# Redesigning an antibody Fv against a hemerythrin-like protein

The target is a hemerythrin-like domain-containing protein from Bacteroidota.

Target sequence: MNNLEWSSTYETGIGKIDNQHKNFLEIITTIQKVEKENSDVKKVMRTINELVKYAQYHFLSEENFMEEINYPEFQLHKQLHYKLIELLNIEKNNLELNQISLSHFLDFAVNWFKNHTVNEDKKIAEFFRAQI

Starting Fv, numbered sequentially along each chain: VH: DVQLQESGPSLVKPSQTLSLTCSVTGDSIAYDPWSWIRKFPGNRLEYMGYVMFNDFTGYNPSLKSRISITRDTSKNQYYLDLNSVTTEDTATYYCANKKKGYWGQGTLVTVSA VL: DIVLTQSPATLSVTPGNSVSLSCRASQSIDTALHWYQQKSHESPRLLIKYASTLISGIPSRFSGSGSGTDFTLSINSVETEDFGMYFCQQFKSDALTFGGGTKLEIK

The two are predicted to dock like this:
């Protein structure tokens, strides 16, 4: 598993967004703890469903912020959010059907979080900082 | 015409909370970020923070443990609270909407025993 | 924090002459820099955004250049209304910082 501890390199400087990113990583850490304890698939799947619902909530909150500041790449960023949710649901279903491992699912979620945060969410924050 | 007016005490004792009000006329504070900036003796400027819709806030990390910026959209006012002040907090305090270029005239606050 | 060092601290000029004001960043900030003017007894006014983009309504004698760590505000043919303080401000990091300012004064 990749190291999931919060790093200052993930910070956007927008407190609400940063707190939501931290909460997302905490849910992933909870799933890893459940795997380590050899919990059954139903308990793992409940926590994975929480991750997906939290991602949807977070993306809506981020999208509302982008609209408020008139972020020029809003539609492209919203499409990235939609694609992630679609892929998360596909991976969740494949996990339920025993077609992928939990480790595979978590690696997907971690890598996408890091890439999206470092490469895309920081662009939103820079655009906003130019206005404040 | 949009106008921003800072109000509050001109003298605050060390360890107290500095509280200022920005009253806005001619535009609604429900939209845009609304900021506080201060200018120290010697003309150094410091960005303090902002508040915006849904009460999103962002603070200068150097102030984060003691600053709070809030708003009341029904009064069209927003506020600065700075806790545990010292003489180093003596400055002219401005409220601003930097996106639209609106600034108050500034209010001098002196922190002295 | 990203430190912005402005030089000179004071620049004396005869109206009609041209000047350049320097802002140097302690690390690369790409073009994430604004220039502000503050005349006596006035609030700051944005002149240049993103290092080089002139704000609508600002006279064309003002221009900005630079990227990375070294930035310049140029004023061609200084007018008496231009005297005052000039500040650079970076927005590359969430700790927004200003330079110490350059005072432009009549020689």
């Amino acid at each position: 598993m990749n190291n999931l501890e919060w790093s200052s390199t993930y910070e956007t400087g927008i407190g609400k967004i940063d707190n939501q990113h931290k909460n997302f990583l905490e849910i992933i850490t909870t799933i890893q703890k459940v795997e380590k304890e050899n919990s059954d698939v139903k308990k793992v799947m409940r926590t994975i469903n929480e991750l997906v619902k939290y991602a949807q909530y977070h993306f809506l909150s981020e999208e509302n912020f982008m609209e408020e500041i008139n972020y020029p790449e809003f539609q492209l960023h919203k499409q990235l959010h939609y694609k992630l949710i679609e892929l998360l649901n596909i991976e969740k279903n494949n996990l339920e059907l025993n077609q992928i491992s939990l480790s595979h699912f978590l690696d997907f979620a971690v890598n996408w979080f890091k890439n999206h945060t470092v490469n895309e969410d920081k662009k939103i924050a820079e655009f906003f900082r130019a206005q404040i | 015409d949009v106008q921003l007016q800072e109000s509050g005490p001109s003298l605050v004792k060390p360890s107290q909370t500095l509280s200022l009000t920005c009253s806005v006329t001619g535009d609604s504070i429900a939209y845009d970020p609304w900021s506080w900036i201060r200018k120290f003796p010697g003309n150094r400027l410091e960005y303090m923070g902002y508040v915006m819709f849904n009460d999103f806030t962002g603070y200068n990390p150097s102030l984060k443990s003691r600053i709070s910026i809030t708003r009341d959209t029904s009064k069209n006012q927003y506020y600065l609270d700075l806790n545990s002040v010292t003489t180093e907090d003596t400055a002219t305090y401005y409220c601003a909407n930097k996106k639209k270029g609106y600034w108050g005239q500034g209010t001098l606050v002196t922190v002295s025993a | 924090d990203i430190v912005l060092t402005q030089s000179p601290a004071t620049l004396s000029v005869t109206p009609g002459n041209s000047v350049s004001l320097s802002c140097r960043a302690s690390q690369s900030i790409d073009t994430a820099l604004h220039w502000y003017q503050q005349k006596s007894h006035e609030s700051p006014r944005l002149l240049i955004k993103y290092a080089s983009t002139l704000i609508s309504g600002i006279p064309s004698r003002f221009s900005g250049s630079g990227s990375g760590t070294d930035f310049t505000l140029s004023i061609n043919s200084v007018e008496t209304e231009d005297f005052g303080m000039y500040f650079c401000q970076q927005f590359k990091s969430d700790a927004l910082t200003f330079g110490g300012g350059t005072k432009l004064e009549i020689k």

Every structure and binding outcome here is a computed prediction, with nothing measured in the lab.

## Round 1: VL S93E

Q: VL S93 hydrogen-bonds through its backbone to target R129. What happens with glutamate beside that arginine?

A: The calculation is indifferent, so the starting design remains the running best. Despite the opposite charges, the glutamate only grazes R129 and forms no salt bridge.

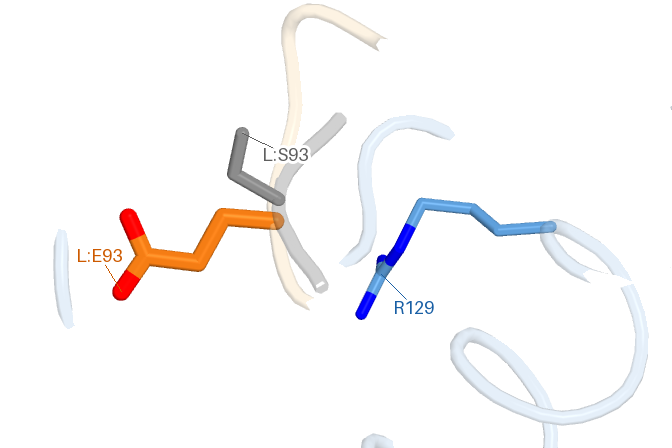
VL S93E beside target R129, with the old side chain gray, the new one orange and the target blue. Here and below, any dashes link polar atoms that lie close in one sampled model; the discussion ignores those that don't recur across predictions.

## Round 2: VH F56Y + VL Y50A + VL F91L

Q: VH F56 rests on target K16 and F65, VL Y50 on A130, and VL F91 on E126, R129 and A130. What comes of replacing all three?

A: The calculation disfavors the trio, and it is dropped. No reliable model of the complex emerges, so contacts cannot explain why.

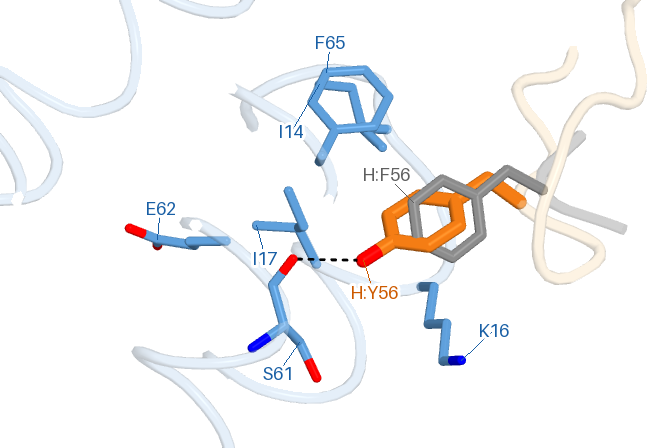
VH F56Y among target I14, K16, I17, S61, E62 and F65.

## Round 3: VH F56D

Q: What if only VH F56, the ring lying against target K16 and F65, becomes aspartate?

A: This replacement is favored and becomes the running best. The aspartate merely brushes K16. A small acid may suit that lysine's surroundings better than a ring, though so faint a contact explains little.

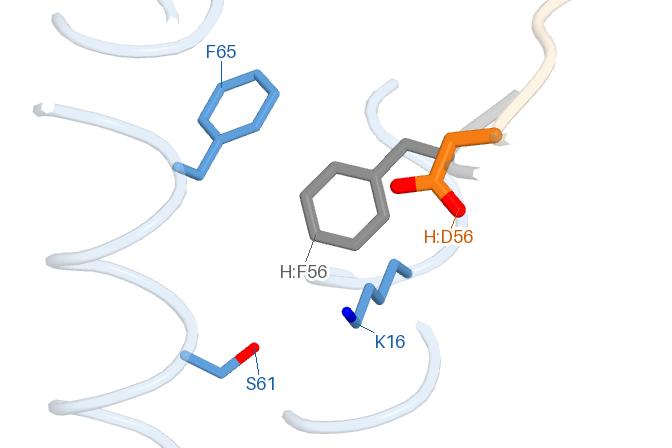
VH F56D with target K16, S61 and F65.

## Round 4: VH S35I + VH F53K + VL D94I

Q: VH S35 just reaches target I132, VH F53 leans on E68, and VL D94 sits against G13. How do two isoleucines and a lysine compare?

A: The calculation favors them, and all three carry forward. VH I35 packs against I132, VH K53 adds a salt bridge to E68, and VL I94 covers the target loop at E11, T12 and G13. VH T57 also gains a backbone hydrogen bond with target G15, while VL H34 stops packing on A130. Better charge matching and wider packing probably help, but no single replacement can be credited.

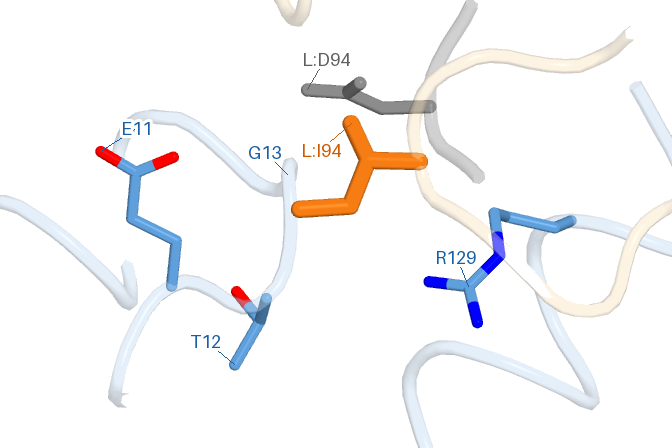
VL D94I with target E11, T12, G13 and R129.

## Round 5: VL I29V

Q: VL I29, in CDR-L1, has no lasting contact with the target. Does trimming it to valine matter?

A: The result is a tie, and isoleucine stays. Valine is equally out of reach, and although VL H34 regains its packing on target A130, no benefit shows.

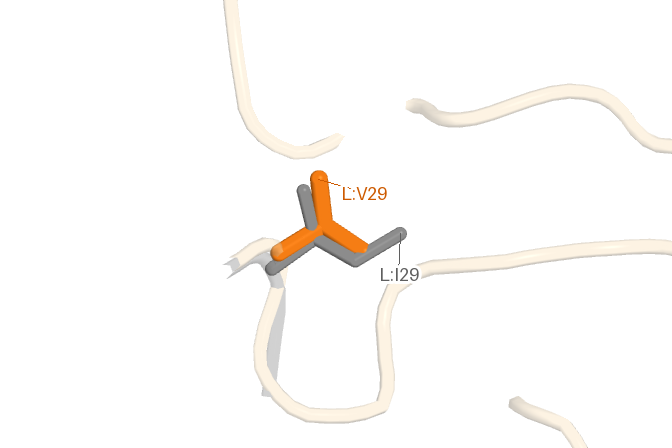
VL I29V, with no target residue near enough to draw.

## Round 6: VH N54G

Q: VH N54, in CDR-H2, lightly touches target K16. What does removing its side chain do?

A: Neither version is preferred, so the running best stands. Glycine loses that touch, while VH D56 gains a hydrogen bond to the target G15 backbone. The asparagine seems to contribute little.

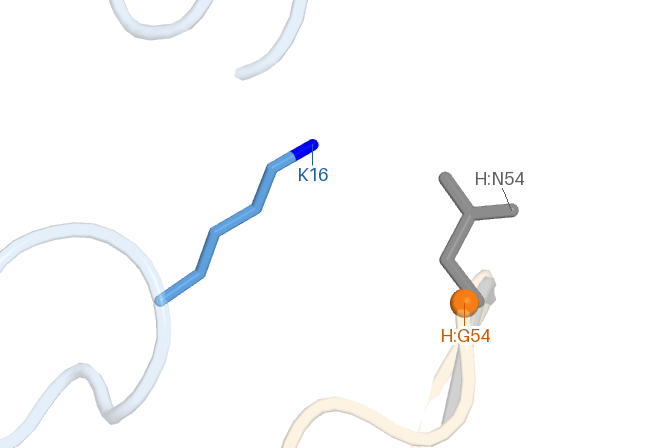
VH N54G near target K16.

## Round 7: VH D56L + VH T57R + VH K98M + VL S93Q

Q: VH D56, T57 and K98 hydrogen-bond to the target backbone at K16, G15 and I132 respectively, and the VL S93 backbone bonds to R129. How does replacing all four play out?

A: The set is strongly disfavored and discarded. VH L56 packs against K16 and F65, VH R57 skims G15, and VH M98 lies on I132. Only VL Q93 keeps its hydrogen bond. Greasy contact apparently cannot make up for three lost bonds to the target backbone.

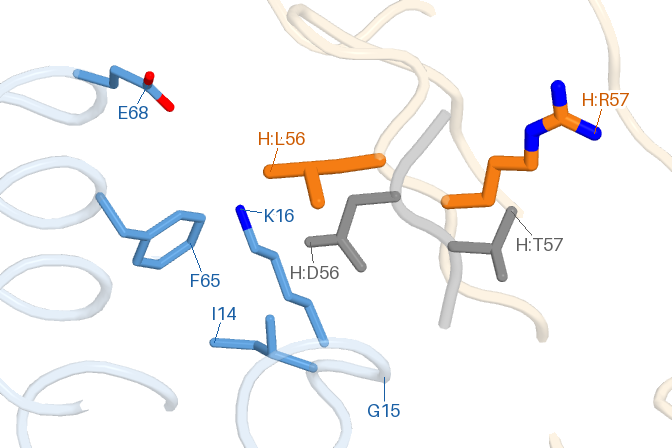
VH D56L + VH T57R with target I14, G15, K16, F65 and E68.

## Round 8: VH T57V + VL Y50L + VL S93R + VL I94V

Q: The backbones of VH T57 and VL S93 bond to target G15 and R129, VL Y50 meets A130, and VL I94 spans E11 to G13. Where do these replacements lead?

A: To a design the calculation disfavors, so none is kept. Both backbone bonds survive, but VL L50 leaves A130 and the shorter VL V94 misses E11. Reduced coverage of the target loop may be part of the cost.

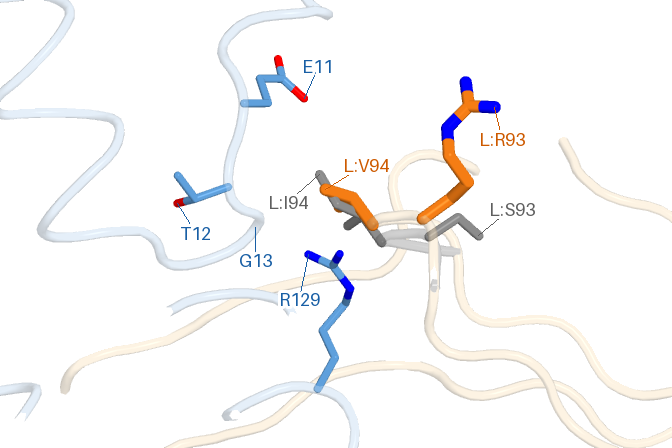
VL I94V + VL S93R with target E11, T12, G13 and R129.

## Round 9: VH T57I + VL A32T + VL L96S

Q: VH T57 pairs with the target G15 backbone, VL A32 grazes E126, and VL L96 nestles against R129 and I132. What is the effect of this combination?

A: It is disfavored, leaving the running best unchanged. VH I57 holds the backbone bond and VL T32 now packs on E126, but VL F91 loses that residue and VL S96 makes no stable contact. Losing the leucine's nonpolar bulk is a plausible cause.

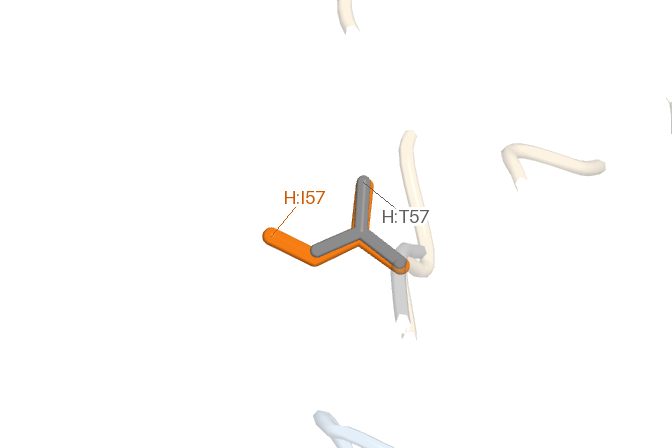
VH T57I, with no target residue close enough to appear.

## Round 10: VL F91A

Q: VL F91, in CDR-L3, lies across target helix residues E126, R129 and A130. What happens when it alone shrinks to alanine?

A: The calculation disfavors alanine, so phenylalanine stays. VL A91 retains packing and a backbone bond with R129 but loses the other two residues. VH K98 and VL H34 also lose their hydrogen bonds to the target backbone, suggesting that the ring both covers the helix and steadies neighboring contacts.

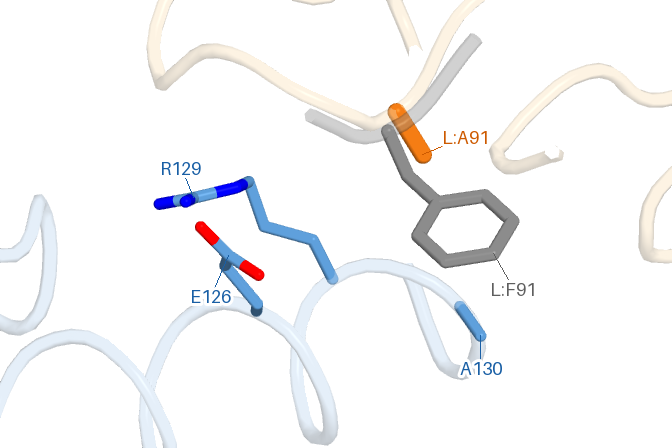
VL F91A against target E126, R129 and A130.

## Round 11: VH T57L + VH K98Q + VL F91M

Q: VH T57 bonds to target G15, VH K98 bonds to I132, and VL F91 covers E126, R129 and A130. How do leucine, glutamine and methionine fare?

A: They are heavily disfavored and set aside. VH L57 keeps its backbone bond, but VH Q98 touches I132 without bonding, VL M91 misses E126, and VH K53 loses its salt bridge to E68. I132 ends the modelled target chain, so its terminal carboxylate may prefer a positive partner, which would also fit round 7.

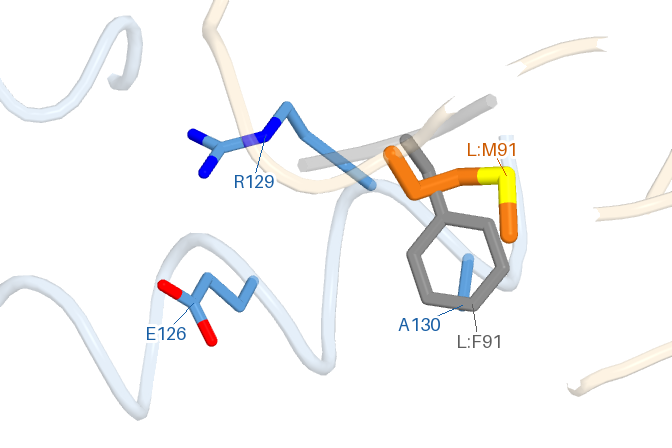
VL F91M with target E126, R129 and A130.

## Round 12: VH Y50F + VH N54D + VL Y50F + VL I94F

Q: VH Y50 contacts target F128, VH N54 brushes K16, VL Y50 meets A130, and VL I94 covers E11 to G13. What do three phenylalanines and an aspartate bring?

A: The calculation strongly disfavors them, and the running best holds. VH F50 adds I132, VH D54 forms a salt bridge with K16, and VL F50 keeps A130. However, VL F94 trades E11 and T12 for R129, and VL S93 loses its bond to that arginine. The ring at VL 94 may disturb CDR-L3, though the contacts hardly explain so large a drop.

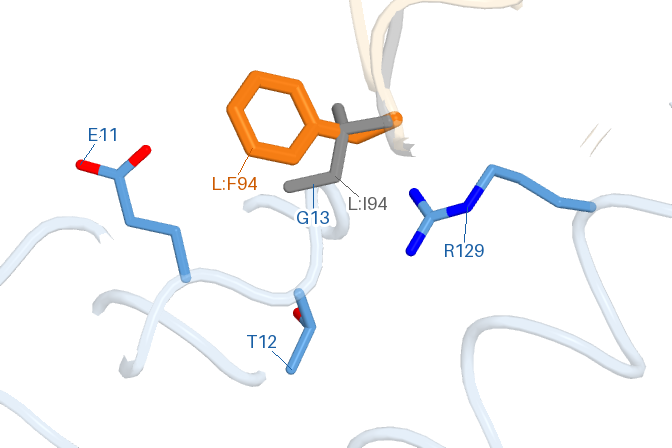
VL I94F with target E11, T12, G13 and R129.

## Round 13: VH Y31R + VH K98R + VL Y50V + VL A95S

Q: VH Y31 skims target E68, VH K98 bonds to the I132 backbone, VL Y50 rests on A130, and VL A95 has no lasting contact. What do two arginines, a valine and a serine bring?

A: Favored by the calculation, this becomes the running best. VH R31 forms a salt bridge with E68, and VH R98 bonds to the backbones of A130 and Q131 while packing on Q131 and I132. Neither new VL residue engages the target. The arginines, each with several hydrogen-bond donors, are the likeliest contributors, though neither is tested alone.

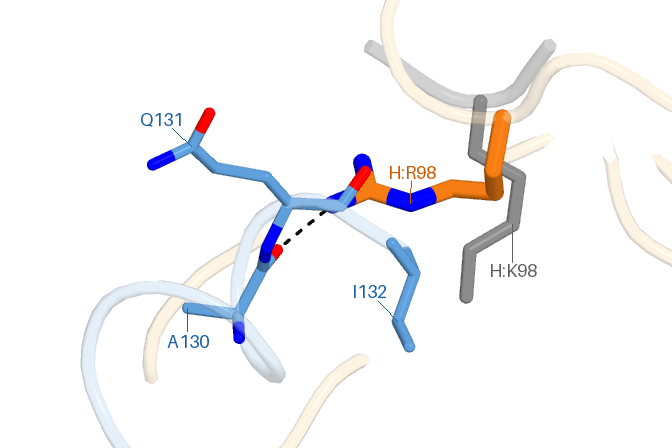
VH K98R with target A130, Q131 and I132.

## Round 14: VH Y50L + VH K53S + VL F91N

Q: VH Y50 sits on target F128, VH K53 pairs with E68, and VL F91 spans E126, R129 and A130. What if all three get smaller?

A: The change is strongly disfavored and is not kept. The predicted complex is too uncertain to read contacts from, though giving up two rings and a charge pair could plausibly be costly.

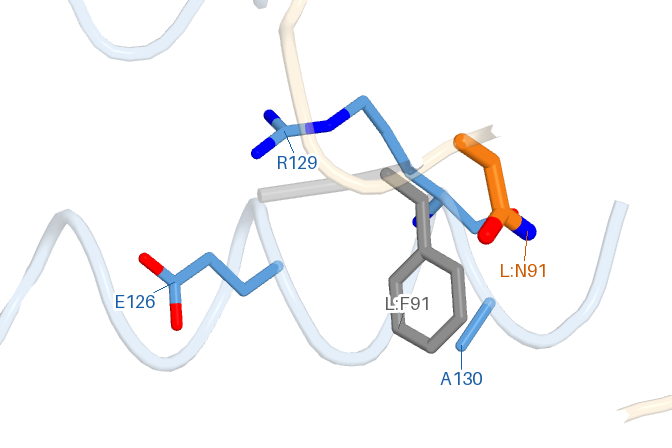
VL F91N with target E126, R129 and A130.

## Round 15: VH T57W + VL F91W + VL S93E + VL I94Y

Q: VH T57 and VL S93 bond to target G15 and R129, VL F91 covers the helix around R129, and VL I94 lines E11 to G13. What if all four get larger?

A: The calculation disfavors this by a wide margin, so nothing changes. VH W57 adds packing on G15 and VL Y94 hydrogen-bonds to E11, but VL W91 misses E126 and VL E93 loses the R129 bond. VL D30 also ends up near target E126, so repulsion may compound a poorer fit.

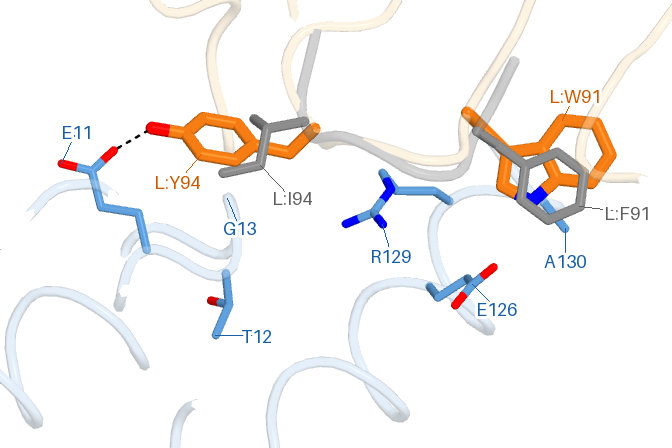
VL I94Y + VL F91W with target E11, T12, G13, E126, R129 and A130.

## Round 16: VH Y50A + VH D56Y + VL I94P

Q: VH Y50 touches target F128, VH D56 bonds to the K16 backbone, and VL I94 follows E11 to G13. How do alanine, tyrosine and proline compare?

A: Together they are sharply disfavored, and they are dropped. VH Y56 packs on K16 and F65 and bonds to the S61 backbone instead. VH A50 loses F128, and VL P94 touches only G13 and R129. These losses probably outweigh the new packing.

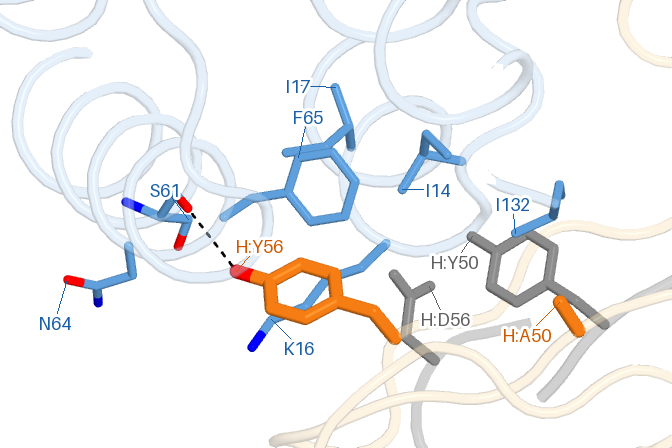
VH D56Y + VH Y50A with target I14, K16, I17, S61, N64, F65 and I132.

## Round 17: VH I35T + VH Y50W + VL F91R + VL K92I

Q: VH I35 now only grazes target I132, VH Y50 meets F128, VL F91 covers E126, R129 and A130, and VL K92 forms a salt bridge with E126. What follows from replacing them?

A: The calculation strongly disfavors the set, and it is discarded. VH T35 still grazes I132 and VH W50 reaches I14, F128 and I132. But VL R91 loses the helix packing, VL I92 loses the salt bridge, and VH R98 trades its A130 and Q131 bonds for one to I132. Poorer contact with the helix is the likely problem.

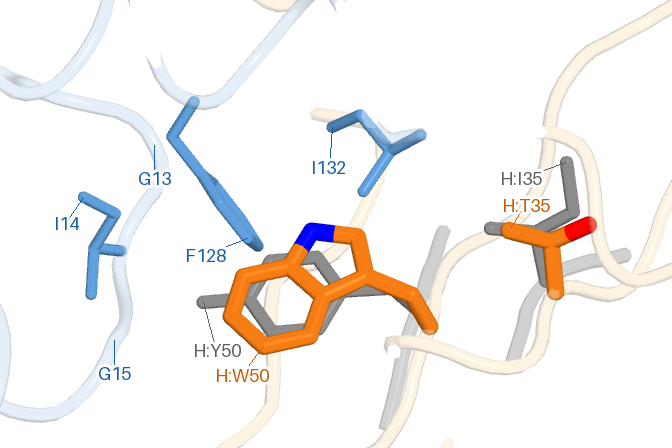
VH Y50W + VH I35T with target G13, I14, G15, F128 and I132.

## The final design

The overall best comes from round 13, and the calculation strongly favors it over the start. It carries VH Y31R + S35I + F53K + F56D + K98R and VL Y50V + D94I + A95S, and its interface is predicted with confidence.

Final sequence: VH: DVQLQESGPSLVKPSQTLSLTCSVTGDSIARDPWIWIRKFPGNRLEYMGYVMKNDDTGYNPSLKSRISITRDTSKNQYYLDLNSVTTEDTATYYCANRKKGYWGQGTLVTVSA VL: DIVLTQSPATLSVTPGNSVSLSCRASQSIDTALHWYQQKSHESPRLLIKVASTLISGIPSRFSGSGSGTDFTLSINSVETEDFGMYFCQQFKSISLTFGGGTKLEIK

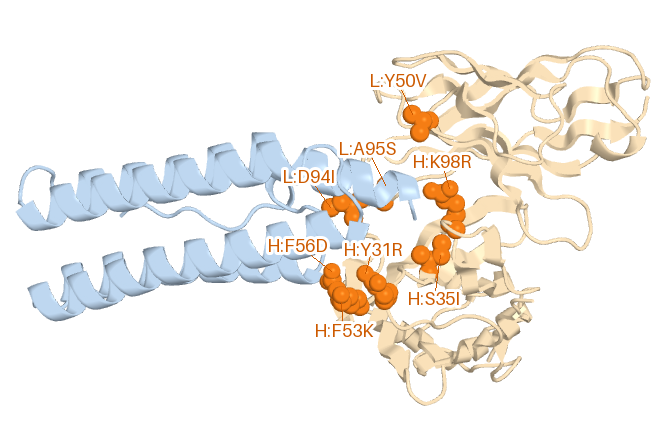
The final complex, with the target pale blue, the binder pale orange and side chains that differ from the start as orange spheres.

## What this target wants

Along target E126 to I132, the predictions favor nonpolar packing flanked by positive side chains. Phenylalanine at VL 91 is preferred to alanine in a direct comparison, and every combination replacing it is disfavored. Evidence from grouped replacements supports VH Y50 on F128, VL L96 on R129 and I132, VL K92 beside E126, and arginine at VH 98 for the target backbone. The ring at VL 50 appears dispensable.

Elsewhere, the favored designs face target E68 with positive residues at VH 31 and 53, meet K16 with aspartate at VH 56, and cover E11 to G13 with isoleucine at VL 94. Of these, only the aspartate is tested alone.

The predictions lean against combinations that put neutral residues at VH 98, large uncharged ones at VH 56 or rings at VL 94. Extra contacts are not enough in themselves: several designs add packing yet are strongly disfavored when existing hydrogen bonds or salt bridges disappear.